# Designing a minibinder against a HIRAN domain-containing protein

The target is a HIRAN domain-containing protein from an unclassified Aeromicrobium.

Target sequence: MGFFGGLFKQAPPKEASFAPVHGEQMFVGESHYQSELVELLKSRGHVSKSMAECRVPINEPFTARLVPEPRNPHDANAVAVVVENHTVAYLSRANAKEYRKSFGTREGQVAVSLWVKPRGKGIVSVWPQE

Starting minibinder: SKEEKKEELEKELIQLIIFFIIQFIEFLKFLKRIEVKKKNGKPAFTRRTLYRFGFHLKPLKDLIEAIIEVIQELKQL

All structures here are computed, and so is every verdict on whether a replacement strengthens, weakens or maintains binding; nothing is measured.

## The target loops around P118 and P57

The first candidate makes the replacement A66M in helix 2 of the starting binder, and it is far less likely to bind, by the model. A66 rests against the target's P118. With methionine, the model cannot place the binder reliably, so excessive length is only a guess at the cause. The starting binder remains the template, the leading design on which each candidate is built and against which it is judged.

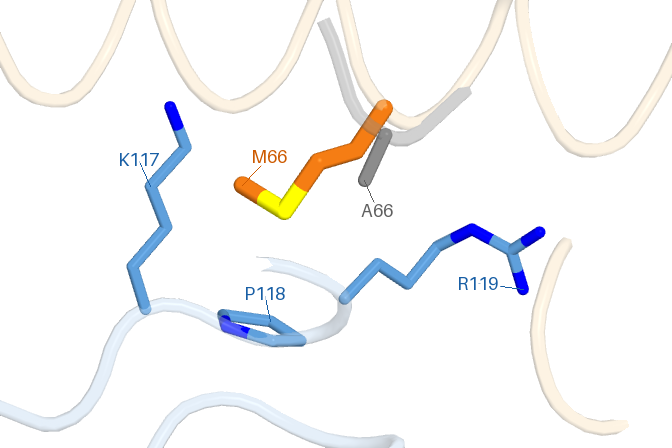
A66M near target K117, P118 and R119, with the old side chain gray, the new one orange and target residues blue. In every panel, a dashed line is a polar contact in that particular model; the text goes by what most predictions agree on, which may be fewer bonds.

F19I, in helix 1, leaves predicted affinity about level. The phenylalanine lies against target P57, and isoleucine touches both P57 and neighboring V56. A branched aliphatic group apparently serves this nonpolar patch as well as a ring does. The template keeps F19.

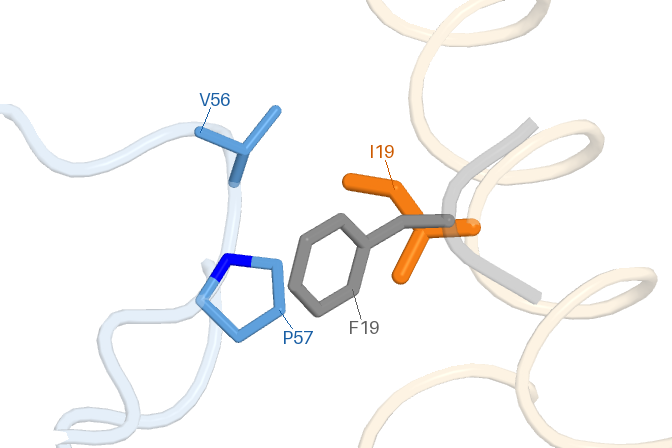
F19I beside target V56 and P57.

## Helix 2 and the target's E24, W127 and E130

With L9F, Y51M and R52E together, computed binding goes down. L9 only grazes target R119, and F9 finds no lasting partner. M51 keeps the tyrosine's contacts with target P20 and P128 and adds M26. R52 forms a salt bridge with target E130, whereas E52 puts one negative charge beside another. Repulsion is a plausible cause, though the three effects cannot be separated, and none of the replacements is kept.

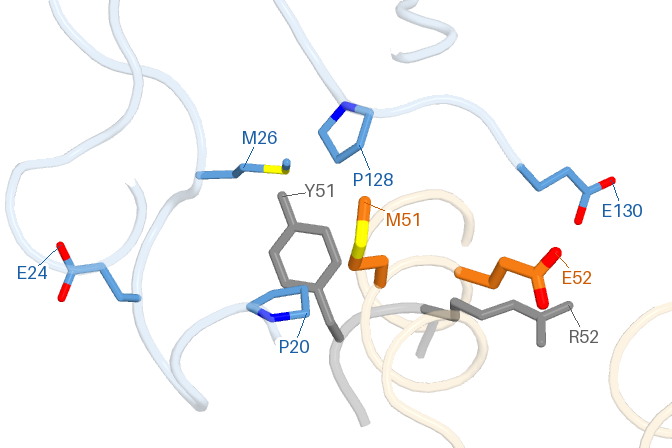
Y51M and R52E among target P20, E24, M26, P128 and E130.

R48K raises predicted affinity sharply. The arginine merely brushes target A19, while the lysine settles against target E24, an acidic neighbor suited to its charge. Elsewhere, binder P59 gains contact with target W127, binder R47 leaves target A19, and binder Y51 leaves target P20 and P128. Since both side chains are positive, the benefit probably comes from fit. This candidate becomes the template.

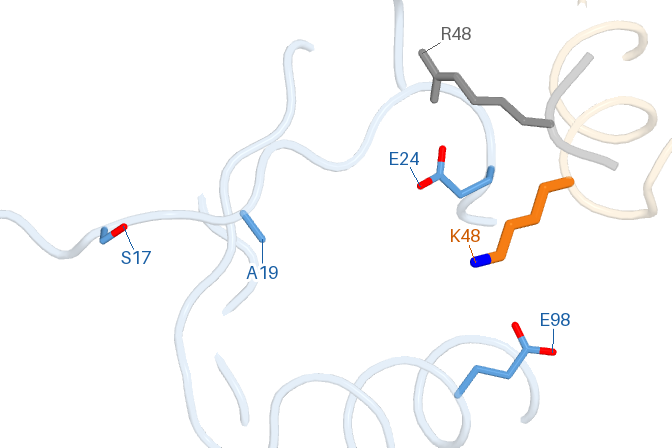
R48K with target S17, A19, E24 and E98.

The candidate carrying R52L is predicted to bind much more weakly and is set aside. Leucine still touches target E130 but cannot replace arginine's salt bridge or offer a hydrogen bond. The binder also moves, undoing the contacts gained with R48K and separating its Q15 from target V56. A wholly nonpolar side chain seems a poor neighbor for this carboxylate.

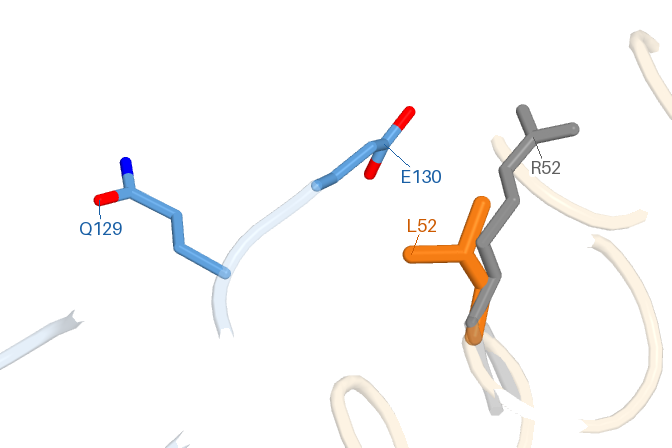
R52L near target Q129 and E130, with the old binder overlaid on the new pose.

Predicted affinity falls with Y51Q. In the template, the tyrosine lies against target M26; glutamine touches target P20 instead. The broad ring probably covers methionine better than a narrow, polar side chain can, and Y51 stays.

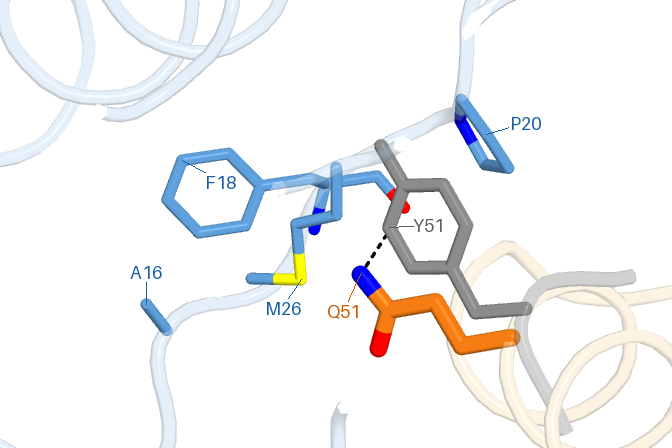
Y51Q near target F18, P20 and M26, with the old binder overlaid on the new pose.

K58E sends computed binding steeply down and is not adopted. Both side chains lie against target W127, but with glutamate, binder H56 loses its hydrogen bond to target E130 and binder P59 loses contact with W127. The face of a tryptophan ring is electron-rich, which may explain why a negative charge fares poorly here.

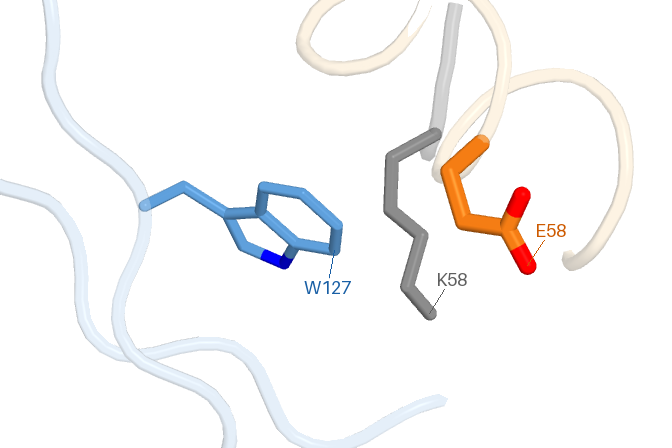
K58E against target W127.

## The P57 patch and the W115 surface

F19A makes the binder much less likely to bind, by the model. The template's phenylalanine covers target V56 and P57, which alanine scarcely reaches. Taken with the neutral F19I result, this suggests that the position needs hydrophobic bulk, aromatic or otherwise. F19 is retained.

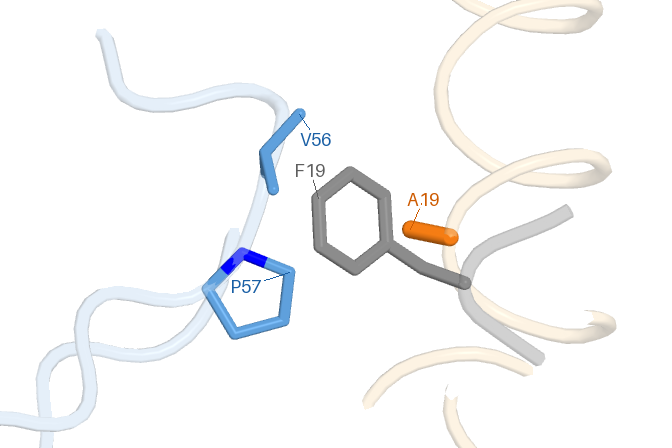
F19A opposite target V56 and P57.

The next candidate combines Q23Y, F55I and P59K, and it is predicted to bind more tightly. Q23 hardly reaches target N59, whereas Y23 hydrogen-bonds to it and leans on target W115, using both hydroxyl and ring. I55 keeps the phenylalanine's contact with target W127 but gives up M26 and P128. K59, like the proline before it, touches target W115 and W127, and lysine can form favorable cation–π interactions with such rings.

Nearby, binder Y51 regains target P128, while binder R52 hydrogen-bonds to the P128 backbone and moves against target E130. No single replacement can be credited, and all three pass into the new template.

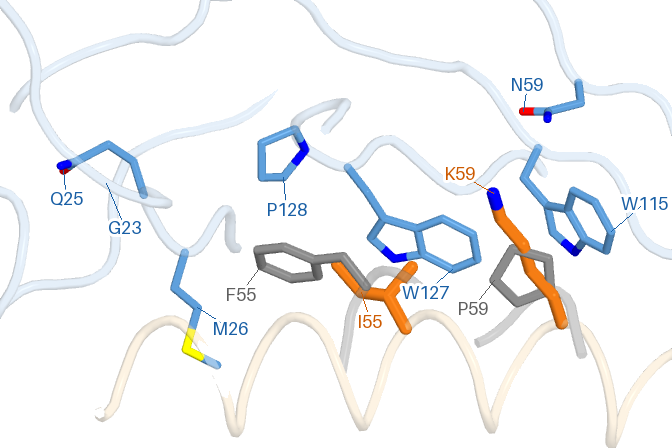
F55I and P59K near target M26, N59, W115, W127 and P128.

## Charged side chains along the interface

Computed binding holds steady with E12D. The glutamate forms salt bridges with target R55 and R119; the shorter aspartate still touches R55 but makes neither bridge. Binder A66 picks up target R119, while binder R52 and H56 lose their links to target E24 and E130, respectively. The bridges from position 12 appear dispensable, although the template keeps E12.

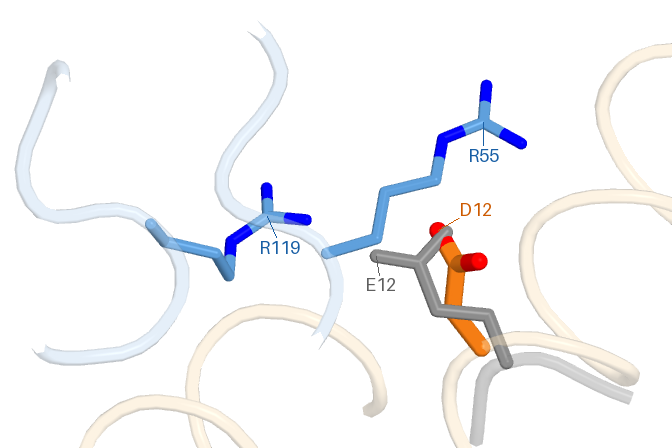
E12D with target R55 and R119.

R52Y is about as likely to bind as the template, by the model, and is not carried forward. Arginine's salt bridges to target E24 and E130 and its hydrogen bond to the target backbone give way to a ring lying along target P128, Q129 and E130. Binder K48 and H56 lose contacts, but binder F30 reaches target E130 and binder Y51 hydrogen-bonds to the backbone of target M26. The gains may offset the losses.

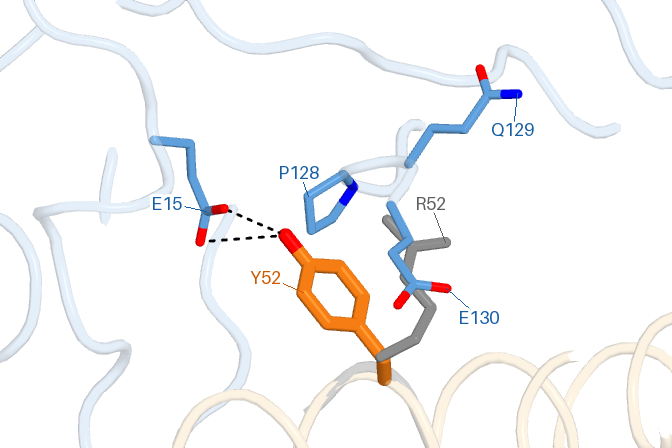
R52Y along target P128, Q129 and E130, with the old binder overlaid on the new pose.

R52Q likewise makes little difference to predicted affinity, so R52 stays. Of arginine's partners, glutamine touches only target E130. Binder K48 again leaves target E24, binder Y51 again bonds to the target backbone, and binder I55 reaches target P128. Positive charge thus seems optional here. What arginine, tyrosine and glutamine share, and leucine and glutamate lack, is a side-chain hydrogen-bond donor, although the latter two were tested on earlier templates.

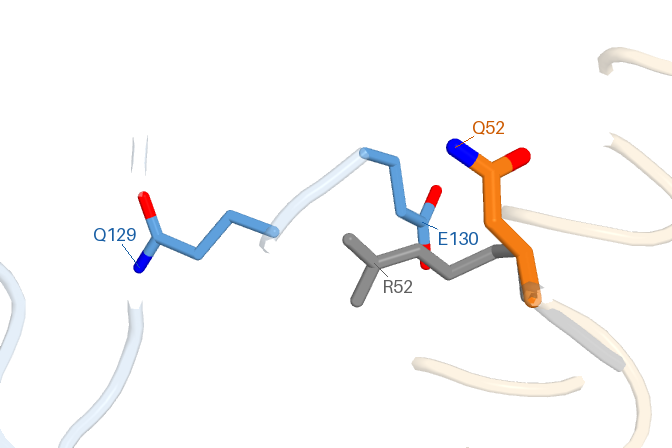
R52Q beside target Q129 and E130, with the old binder overlaid on the new pose.

With D62E, the binder is predicted to bind more weakly. Either acid hydrogen-bonds to target W115 and touches target K117, so the local contacts do not explain the drop. Farther away, binder K48 and R52 let go of target E24, and R52 loses its bond to the backbone of target P128. The extra methylene may nudge the helix out of place. D62 is kept.

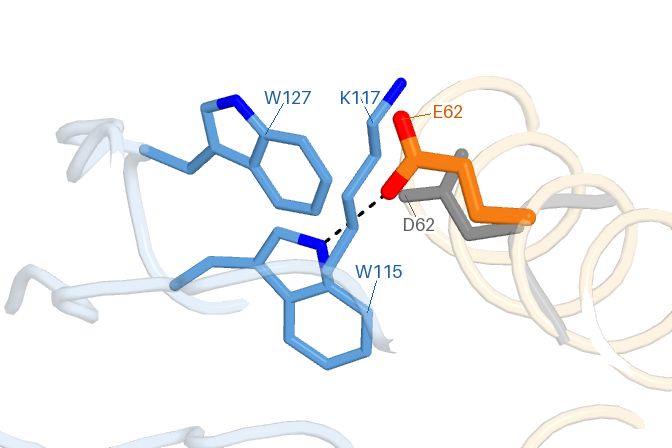
D62E among target W115, K117 and W127, with the old binder overlaid on the new pose.

K58W produces no clear change in computed binding. Tryptophan takes over lysine's contact with target W127, while binder I55 gains target P128 and binder R52 loses its salt bridge to target E24. Since a neutral ring is accepted, the K58E penalty probably reflects the added negative charge more than the missing positive one. The template keeps K58.

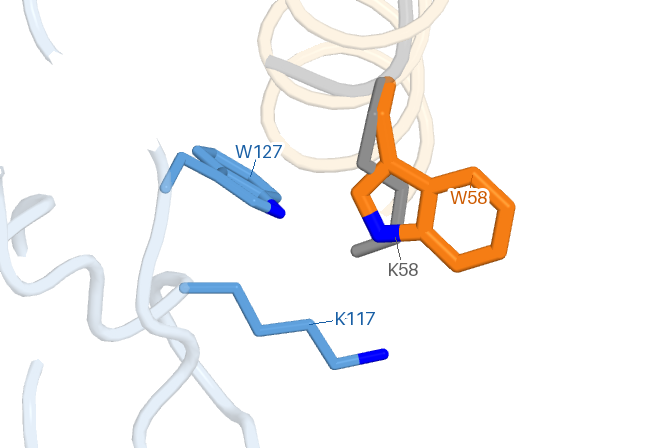
K58W next to target K117 and W127.

## Around the K117–R119 loop and the tryptophans

Predicted affinity is essentially unchanged by E69D, and E69 stays. Glutamate lies against target R119 and forms a salt bridge, while aspartate only just reaches it. Binder E12 and E73 also pair with this arginine in the starting design, which may make any one partner expendable.

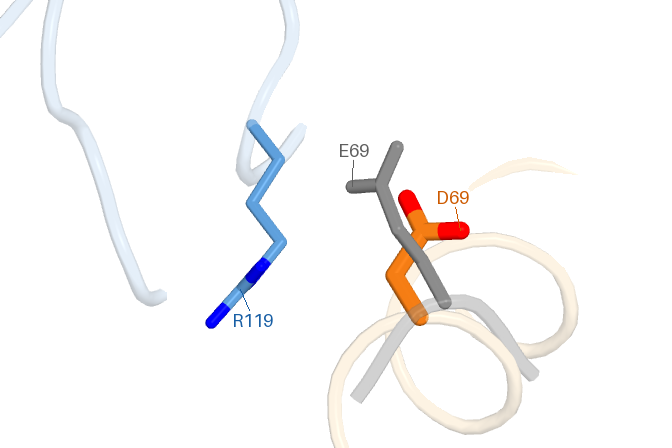
E69D facing target R119.

A candidate with L9D, E65W and A66L is far less likely to bind, by the model, and is discarded. D9 turns a glancing contact into salt bridges with target R55 and R119. E65 skims target K117, but W65 has no consistent partner. L66 extends alanine's contact from target P118 to R119. Meanwhile, binder K48 and R52 lose target E24, and R52 loses its backbone hydrogen bond. Crowding by leucine would fit the A66M result, but the blame cannot be assigned to one replacement.

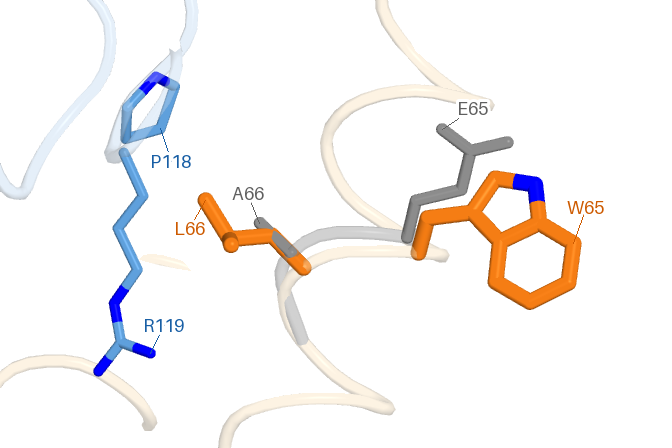
A66L and E65W near target P118 and R119, with the old binder overlaid on the new pose.

Computed binding goes down markedly with K59T. Lysine spans target W115 and W127, whereas threonine reaches only W115. The binder repositions, separating its K48 from target E24 and breaking R52's salt bridges to target E24 and E130. Proline also touches both rings after R48K, so bridging them may matter apart from charge. K59 remains.

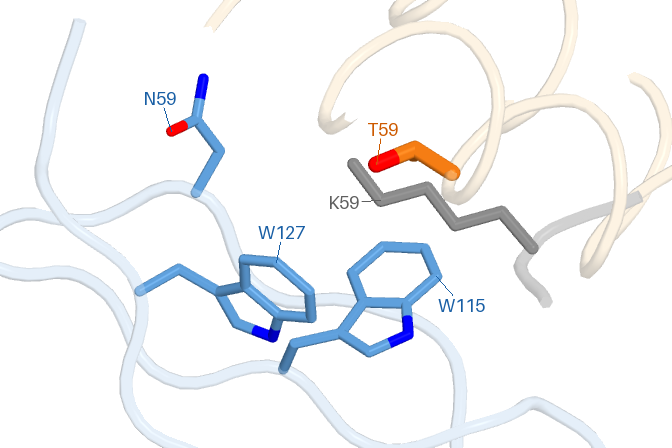
K59T with target N59, W115 and W127.

With A66V, predicted affinity rises. Alanine touches only target P118, while valine nestles against K117, P118 and R119. Binder K48 also gains target M26, and binder V70 loses target R119. Given the results with methionine and, less directly, leucine, the site seems to have room for a compact branched group but not a longer one. This candidate becomes the template.

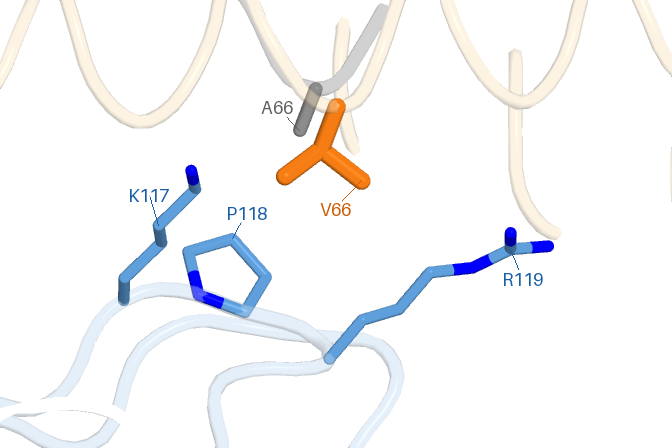
A66V against target K117, P118 and R119.

## What the target asks of a binder

The best design overall carries Q23Y, R48K, F55I, P59K and A66V. It is predicted to bind far more tightly than the starting binder, and its interface is modelled with confidence.

Final minibinder: SKEEKKEELEKELIQLIIFFIIYFIEFLKFLKRIEVKKKNGKPAFTRKTLYRFGIHLKKLKDLIEVIIEVIQELKQL

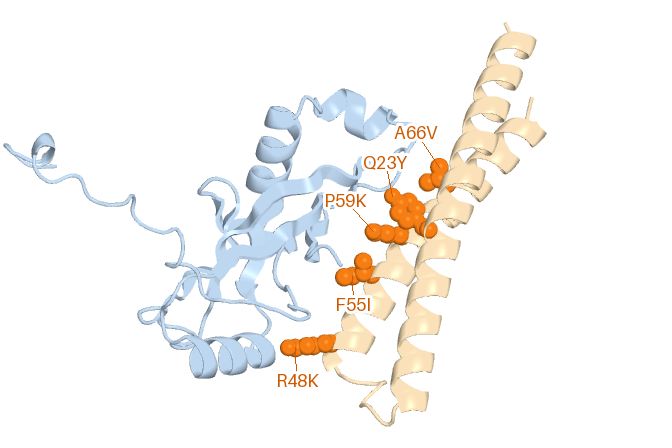
The whole final complex, with the target pale blue, the binder pale orange and the side chains that differ from the start as orange spheres.

The predictions favor a sizable hydrophobic side chain at binder position 19, covering target V56 and P57, and a compact valine at 66 against the target's K117–R119 loop. Around target W115 and W127, they favor lysine at 59 spanning both rings, lysine or tryptophan at 58, and the short aspartate at 62. Binder Y23 and I55 complete this region, though their support comes only from a combined change.

On the target's acidic side, the preferred residue at binder position 48 is lysine, which in the final model contacts target E24 and M26 and forms a salt bridge with E98. Tyrosine at 51 covers target M26, and arginine, tyrosine or glutamine suits 52, beside target E130. The salt bridges from binder positions 12 and 69 appear individually optional.

The predictions argue against alanine at binder position 19, glutamine at 51, leucine at 52, threonine at 59, and glutamate at 58, 62 and probably 52. At 66, they disfavor methionine and possibly leucine, suggesting that the target's loop accepts only a modest increase in size.